# Tuning an antibody against a Desulfovibrionaceae monooxygenase

The target is antibiotic biosynthesis monooxygenase from Desulfovibrionaceae, or possibly one domain of it.

Target sequence: METICVHVLFEARPGFGDRLAKVLLRLQDNSRKDSGCLQYDMHRLPDDPDQFMLYERWESQELLDAHLGAEHLAGVQKEMADVLVDKPLITIWNPLKGE

Starting antibody Fv, with heavy chain (HC) and light chain (LC) each numbered sequentially: VH: QVQLVQSGAEVKKPGSSVKVSCKASGGSISNFAISWVRQAPGQGLEWMGWIIPKYDLTNYAQKFQGRVIITADESSNTAYMELNSLKSEDTAVYYCAKADYKLIIEGVLILFDGFDIWGQGTMVTVSS VL: DIVLTQTPLSLPVSLGDQASISCRSSQSNRNTILRNNLHWYLQKPGQSPKLLIYKVSNRASGVPDRFSGSGSGTDFTLKISRVEAEDLGVYFCSQYDYDDAITFGAGTKLELK

Structure prediction before any mutation:
Amino acid sequence: METICVHVLFEARPGFGDRLAKVLLRLQDNSRKDSGCLQYDMHRLPDDPDQFMLYERWESQELLDAHLGAEHLAGVQKEMADVLVDKPLITIWNPLKGE
Amino acid sequence: QVQLVQSGAEVKKPGSSVKVSCKASGGSISNFAISWVRQAPGQGLEWMGWIIPKYDLTNYAQKFQGRVIITADESSNTAYMELNSLKSEDTAVYYCAKADYKLIIEGVLILFDGFDIWGQGTMVTVSS
Amino acid sequence: DIVLTQTPLSLPVSLGDQASISCRSSQSNRNTILRNNLHWYLQKPGQSPKLLIYKVSNRASGVPDRFSGSGSGTDFTLKISRVEAEDLGVYFCSQYDYDDAITFGAGTKLELK
């Protein structure tokens, strides 16, 4: 199986960084329990407390797809809509393989 | 085996409204998205908007914003598209189409699959 | 908004020919999870569109293997290795836009010479 890597950039509305952080930490805790989650780590930009980065690794595309449909994510969507300035930037990556 | 059956053809005057229905069978509209797509005579496909009934989420093409209303009634398993202030340019076949979706929570993004099931189309003619 | 440009708009063929249809988007989707969400449909006269290829290269159920899709980024291609009479009609590409919108190309009419 080929590992799927996901990189996400979040931007909170000005002054909403701490609210977003609480939501993101709950998302982190729940997502790490999803089957196939190899890594799910939140980061905060040191010079701008309203900006965050998420790095994910998943065992397969099928398990990432199951995560994307997970019920715990639906509640997070509503809370995020209140605090985000815009949709996050989500990019999919392959690991760079050695020989 | 989802099927989508639409209401019959309509002839309308300019300035009036039309409401087209799209009844699903073989599956619940709560389980997928419904898009409305129109096709003027001799022309291509033009997306109008979608609804995700489970979350009561809608999105409308910019061209139709303010004139189109898309709704769903889960108890009758039926989606609706209402187009207001009709003009002769609105003469077209109106289709409903089903897509499966995934909600990408990190960004409140929605990943749609292709439209795998289409209704038969509803001809709406706008003439004076 | 993303604009999908199909070429050619009309493609006259003889039965048994190879056919190739291009779909070019005006820009890549910034969210790369959405970039390969490009689909192809065939509409025969008097019929609703039918899904042919989804997510660039996957054939829908019941679609013969003479149909293939390829591409990435902004450039996508549908190929038919040996055209049959049942393949005649109008082919549309579609892509998911950044703003949760769906865009269709203008269509390519595959017709007999």

Every structure and outcome described here is predicted by computation, and none is measured.

## HC CDR3 and the LC loops

What happens when HC isoleucine 105, in CDR3, is changed to serine?

Result: The change is predicted to impair binding. Neither design settles into a reliable position on the target, so contacts cannot explain the difference. The starting design remains the template, the best design so far and the basis of the next variant.

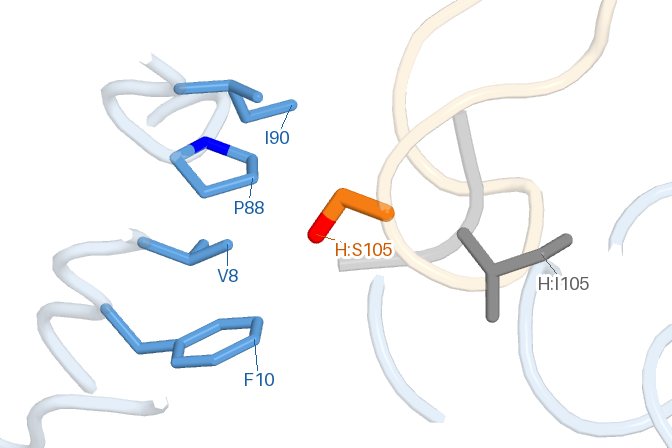
HC isoleucine 105 to serine near target Val8, Phe10, Pro88 and Ile90, with the old binder laid onto the new pose, the old side chain gray, the new one orange and target residues blue. In every panel, a dashed line is a polar contact in that particular model; only those that persist from model to model count as bonds in the text.

How does a variant fare with HC lysine 102 to arginine in CDR3 and LC asparagine 31 to lysine in CDR1?

Result: It comes out behind in the prediction. Its placement is as uncertain as the template's, leaving no structural explanation, and both changes are dropped.

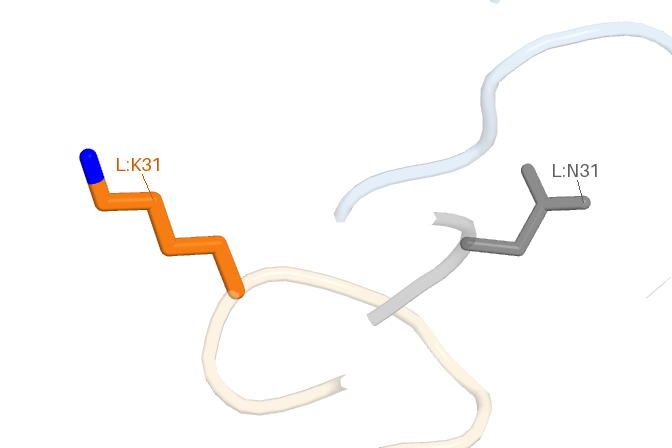
LC asparagine 31 to lysine, with the old binder laid onto the new pose and no target residue close enough to draw.

What follows from HC valine 108 to proline together with LC tyrosine 98 to glutamate, each in its chain's CDR3?

Result: The pair is predicted to stabilize the complex and gives the new template. A credible binding arrangement now appears. HC Pro108 rests against target loop residues Lys87 and Pro88, and its backbone hydrogen-bonds to Lys87, which LC Glu98 only grazes. Proline may stiffen the long HC loop in a useful shape, and glutamate may suit the nearby positive charge, but their contributions cannot be separated.

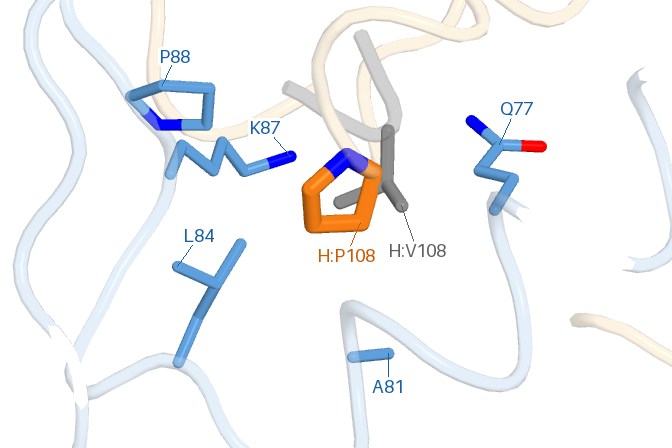
HC valine 108 to proline, with target Gln77, Ala81, Leu84, Lys87 and Pro88.

What is the effect of HC isoleucine 105 to proline combined with LC threonine 32 to leucine in CDR1?

Result: This variant is predicted to destabilize the complex, and the template stays. HC Ile105 lies among target Leu27, His67, Leu73, Val76 and Gln77, a largely nonpolar patch. LC Thr32 pairs its backbone with target Ile90, touches Thr91 and hydrogen-bonds to the backbone of Ile92. The variant cannot be placed reliably. Proline has no backbone NH and leucine has no hydroxyl, so either could be responsible.

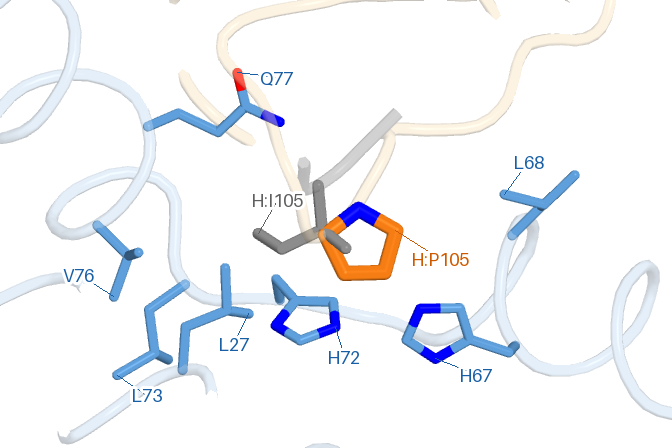
HC isoleucine 105 to proline, with target Leu27, His67, Leu73, Val76 and Gln77.

## HC CDR2 and LC CDR1

Does changing HC proline 53 to leucine, in CDR2, make a difference?

Result: Predicted binding is essentially unchanged. Neither residue makes lasting contact with the target, which probably explains the tolerance. The template keeps proline.

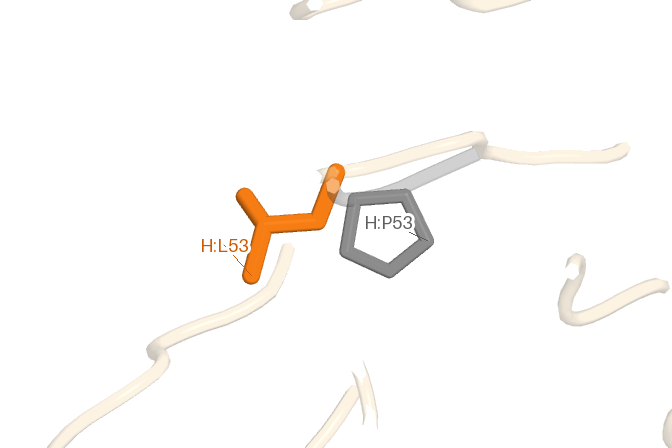
HC proline 53 to leucine, with no target residue close enough to draw.

What does LC asparagine 31 to lysine do on its own?

Result: It is predicted to impair binding and is not kept. LC Asn31 lies against target Leu89 and Ile90, and its side chain hydrogen-bonds to the Ile90 backbone. With lysine, the binding arrangement becomes uncertain. A short amide seems to fit this strand edge better than a long, charged side chain.

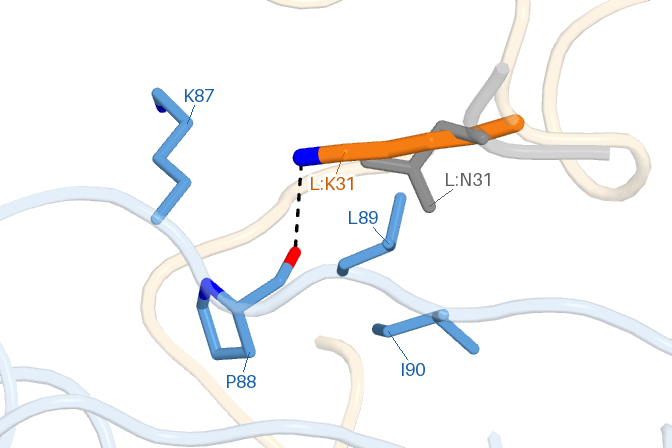
LC asparagine 31 to lysine, with target Lys87, Pro88, Leu89 and Ile90.

## Around target Gln77 and the Ile90 strand

How does the complex respond to HC leucine 103 to tyrosine and LC glutamate 98 to aspartate, both in CDR3 loops?

Result: The variant comes out far ahead in the prediction and becomes the template. Like the leucine, HC Tyr103 leans on Gln77 in a target helix, but it adds a hydrogen bond from its own backbone to that residue. LC Asp98 still only brushes target Lys87.

The rest of the HC loop adjusts too. HC Lys102 gains contact with target Gly69, and HC Ile105 forms a backbone hydrogen bond with target Leu68 while leaving Leu73. HC Glu106 loses target Val8, and HC Gly107 gives up its hydrogen bond to Gln77. The aromatic ring may help reseat the loop, although the aspartate could also contribute.

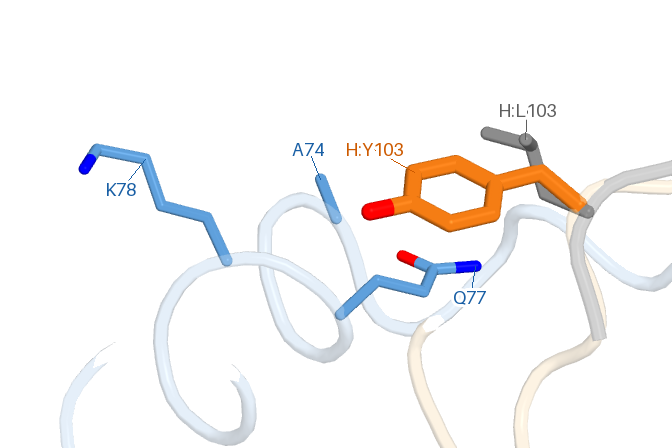
HC leucine 103 to tyrosine, with target Ala74, Gln77 and Lys78.

What happens with HC tyrosine 103 to leucine plus HC isoleucine 110 to valine, also in CDR3?

Result: Binding is predicted to be greatly impaired, so the template stands. HC Leu103 still touches target Gln77, but the backbone hydrogen bond disappears. HC position 110 has no persistent target contact with either residue. This points toward tyrosine being valuable at 103, though an indirect effect of the valine cannot be excluded.

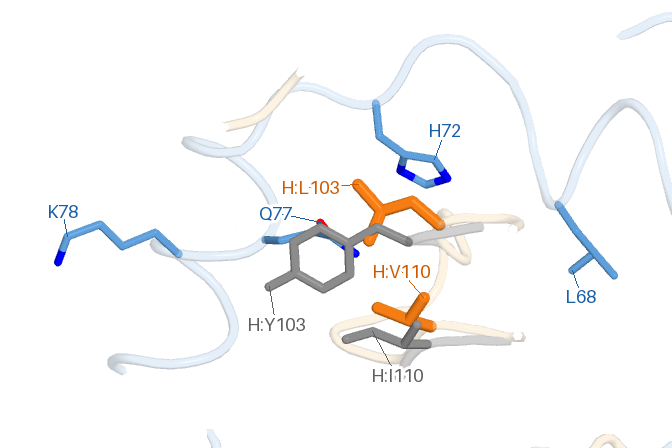
HC tyrosine 103 to leucine and isoleucine 110 to valine, with target Leu68, His72, Gln77 and Lys78.

What if two CDR1 neighbors trade places, through LC threonine 32 to isoleucine and isoleucine 33 to threonine?

Result: The swap is predicted to destabilize the complex severely and is discarded. In the template, both residues make backbone hydrogen bonds with target Ile90. LC Thr32 also bonds to the Ile92 backbone, while LC Ile33 nestles against target Leu68, Ile90 and Ile92. The variant has no dependable placement. Order probably matters because the swap removes a hydroxyl from a hydrogen-bonding site and puts one on a nonpolar surface.

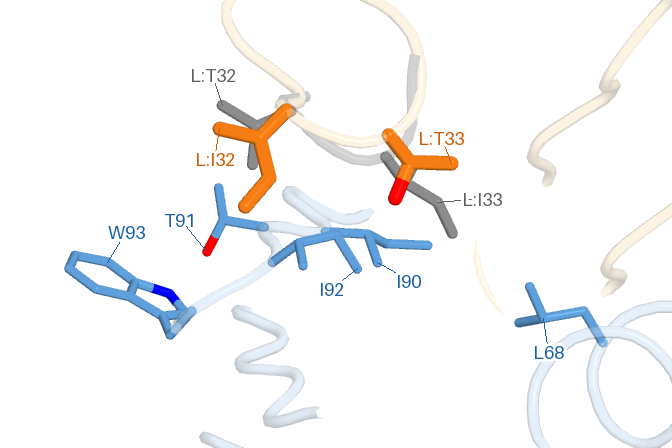
LC threonine 32 to isoleucine and isoleucine 33 to threonine, with the variant laid onto the earlier design's pose beside target Leu68, Ile90, Thr91 and Ile92.

How do HC glycine 107 to serine and HC leucine 109 to isoleucine perform together in CDR3?

Result: They fall far behind in the prediction, and neither is kept. The original residues only skim the target, whereas HC Ser107 presses on target Pro88 and HC Ile109 on Lys87 and Ile90. Meanwhile, LC Thr32 loses target Thr91, and LC Ile33 loses its backbone bond to Ile90. The closer HC contacts may come at the cost of unseating the LC from the strand.

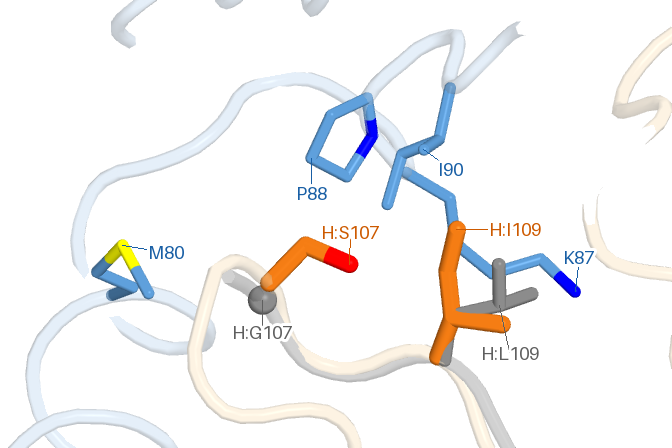
HC glycine 107 to serine and leucine 109 to isoleucine, with target Met80, Lys87, Pro88 and Ile90.

## Around target Leu68

What does HC lysine 102 to arginine do as a single change?

Result: It is predicted to impair binding sharply, and lysine stays. HC Lys102 lies along target helix residues Asp65, Leu68 and Gly69. Arginine forms a salt bridge with Asp65 and keeps Gly69, but lets go of Leu68. Elsewhere, HC Pro108 gains contact with target Pro88, and LC Arg35 loses Ile92. The salt bridge apparently fails to make up for the lost nonpolar contacts.

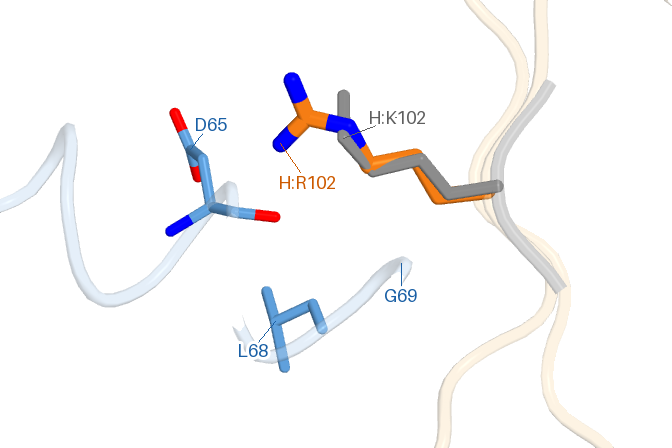
HC lysine 102 to arginine, with target Asp65, Leu68 and Gly69.

What comes of changing HC isoleucine 105 to leucine?

Result: The change is predicted to improve binding, and this variant becomes the template. HC Ile105 touches target Leu27 and His67 and makes a backbone hydrogen bond with Leu68. Leucine keeps Leu27 and meets His72, without the other interactions. The contacts alone do not explain the gain. Leucine branches farther from the backbone and may fit more comfortably, while retaining the nonpolar reach that serine and proline lack.

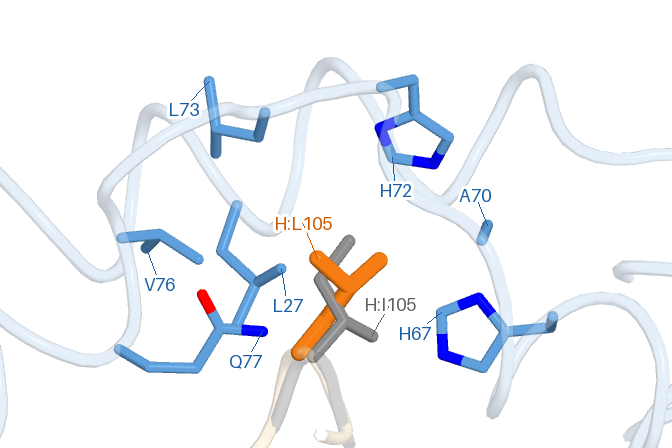
HC isoleucine 105 to leucine, with target Leu27, His67, His72, Leu73 and Val76.

How does the design fare with HC isoleucine 104 to tyrosine in CDR3 and LC arginine 35 to valine in CDR1?

Result: A strong destabilization of the complex is predicted, so the template is retained. HC Ile104 sits against target Leu68 and hydrogen-bonds through its backbone to Gln77, while LC Arg35 rests on target Ile92. The variant takes no clear position on the target. Tyrosine may be too bulky or valine too short, and this pair cannot tell us which.

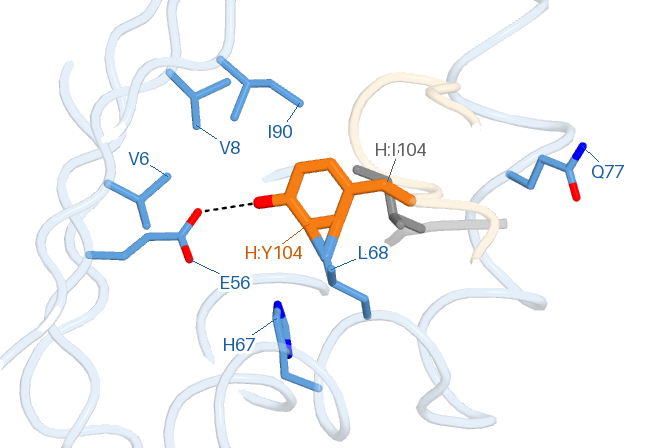
HC isoleucine 104 to tyrosine, with target Val8, Glu56, His67, Leu68, Gln77 and Ile90.

What about HC isoleucine 104 to valine alone?

Result: This variant comes out far behind in the prediction, and isoleucine stays. Valine preserves the backbone bond to target Gln77 but no longer reaches Leu68. HC Lys102 also loses Leu68, and HC Leu105 loses target Leu27 while gaining His67. Removing a single carbon seems to disturb the seating of the neighboring loop residues.

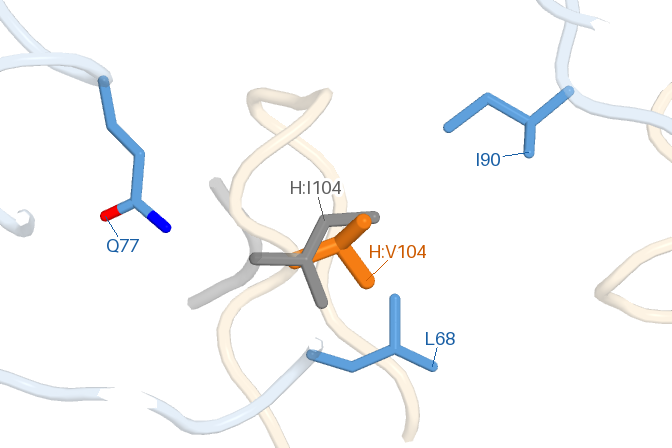
HC isoleucine 104 to valine, with target Leu68, Gln77 and Ile90.

## Target Glu71 and Leu89

What is the outcome of HC lysine 54 to glutamine in CDR2 with LC arginine 30 to leucine in CDR1?

Result: Together they are predicted to impair binding heavily, and both are rejected. HC Lys54 forms a salt bridge with target loop residue Glu71, and LC Arg30 lies against Leu89. The variant cannot be positioned with confidence. Losing the charge pair is a plausible cause, but the LC change may also matter.

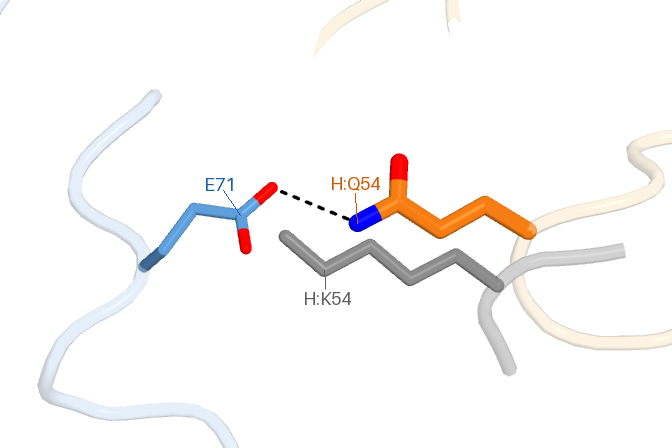
HC lysine 54 to glutamine, with target Glu71.

## What this target wants from a binder

The best design overall carries HC leucine 103 to tyrosine, isoleucine 105 to leucine and valine 108 to proline, plus LC tyrosine 98 to aspartate by way of glutamate. It is predicted to bind far better than the starting design, and its modelled interface is moderately confident.

Final sequences: VH: QVQLVQSGAEVKKPGSSVKVSCKASGGSISNFAISWVRQAPGQGLEWMGWIIPKYDLTNYAQKFQGRVIITADESSNTAYMELNSLKSEDTAVYYCAKADYKYILEGPLILFDGFDIWGQGTMVTVSS VL: DIVLTQTPLSLPVSLGDQASISCRSSQSNRNTILRNNLHWYLQKPGQSPKLLIYKVSNRASGVPDRFSGSGSGTDFTLKISRVEAEDLGVYFCSQYDDDDAITFGAGTKLELK

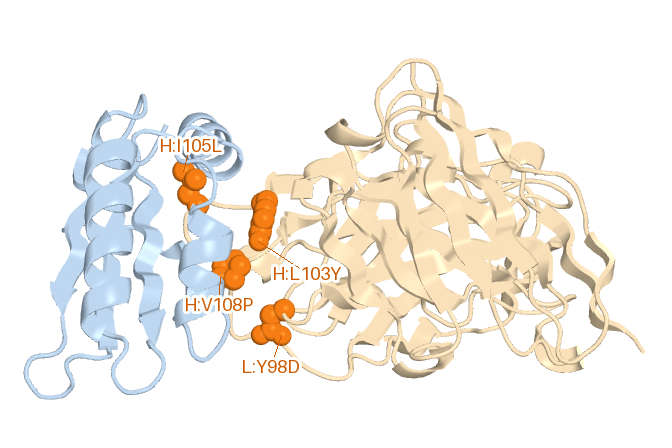
The whole final complex, with the target pale blue, the binder pale orange and side chains that differ from the start as orange spheres.

In HC CDR3, the predictions favor closely fitted side chains against the target's helices: lysine at 102 and isoleucine at 104 on Leu68, tyrosine at 103 on Gln77, and leucine at 105 against Leu27 and His72. HC Pro108, which arrived with another change, ends up against target Gln77 and Ala81. HC Glu106 hydrogen-bonds to target Tyr40 and His67, though it sits near the like charge of Glu56 and was never varied.

In LC CDR1, they favor small polar residues at 31 and 32 to bond with the backbone of target Ile90 and Ile92, followed by a nonpolar isoleucine at 33. LC Arg30 and Arg35 flank this stretch, touching target Leu89 and Ile92. Salt bridges join HC Lys54 to target Glu71 and LC Asp100 to target Lys87, although neither was tested in isolation.

The predictions argue against shortening HC Ile104, placing arginine at HC 102 or lysine at LC 31, and adding contacts near target Pro88 at the expense of the LC's hold on the Ile90 strand.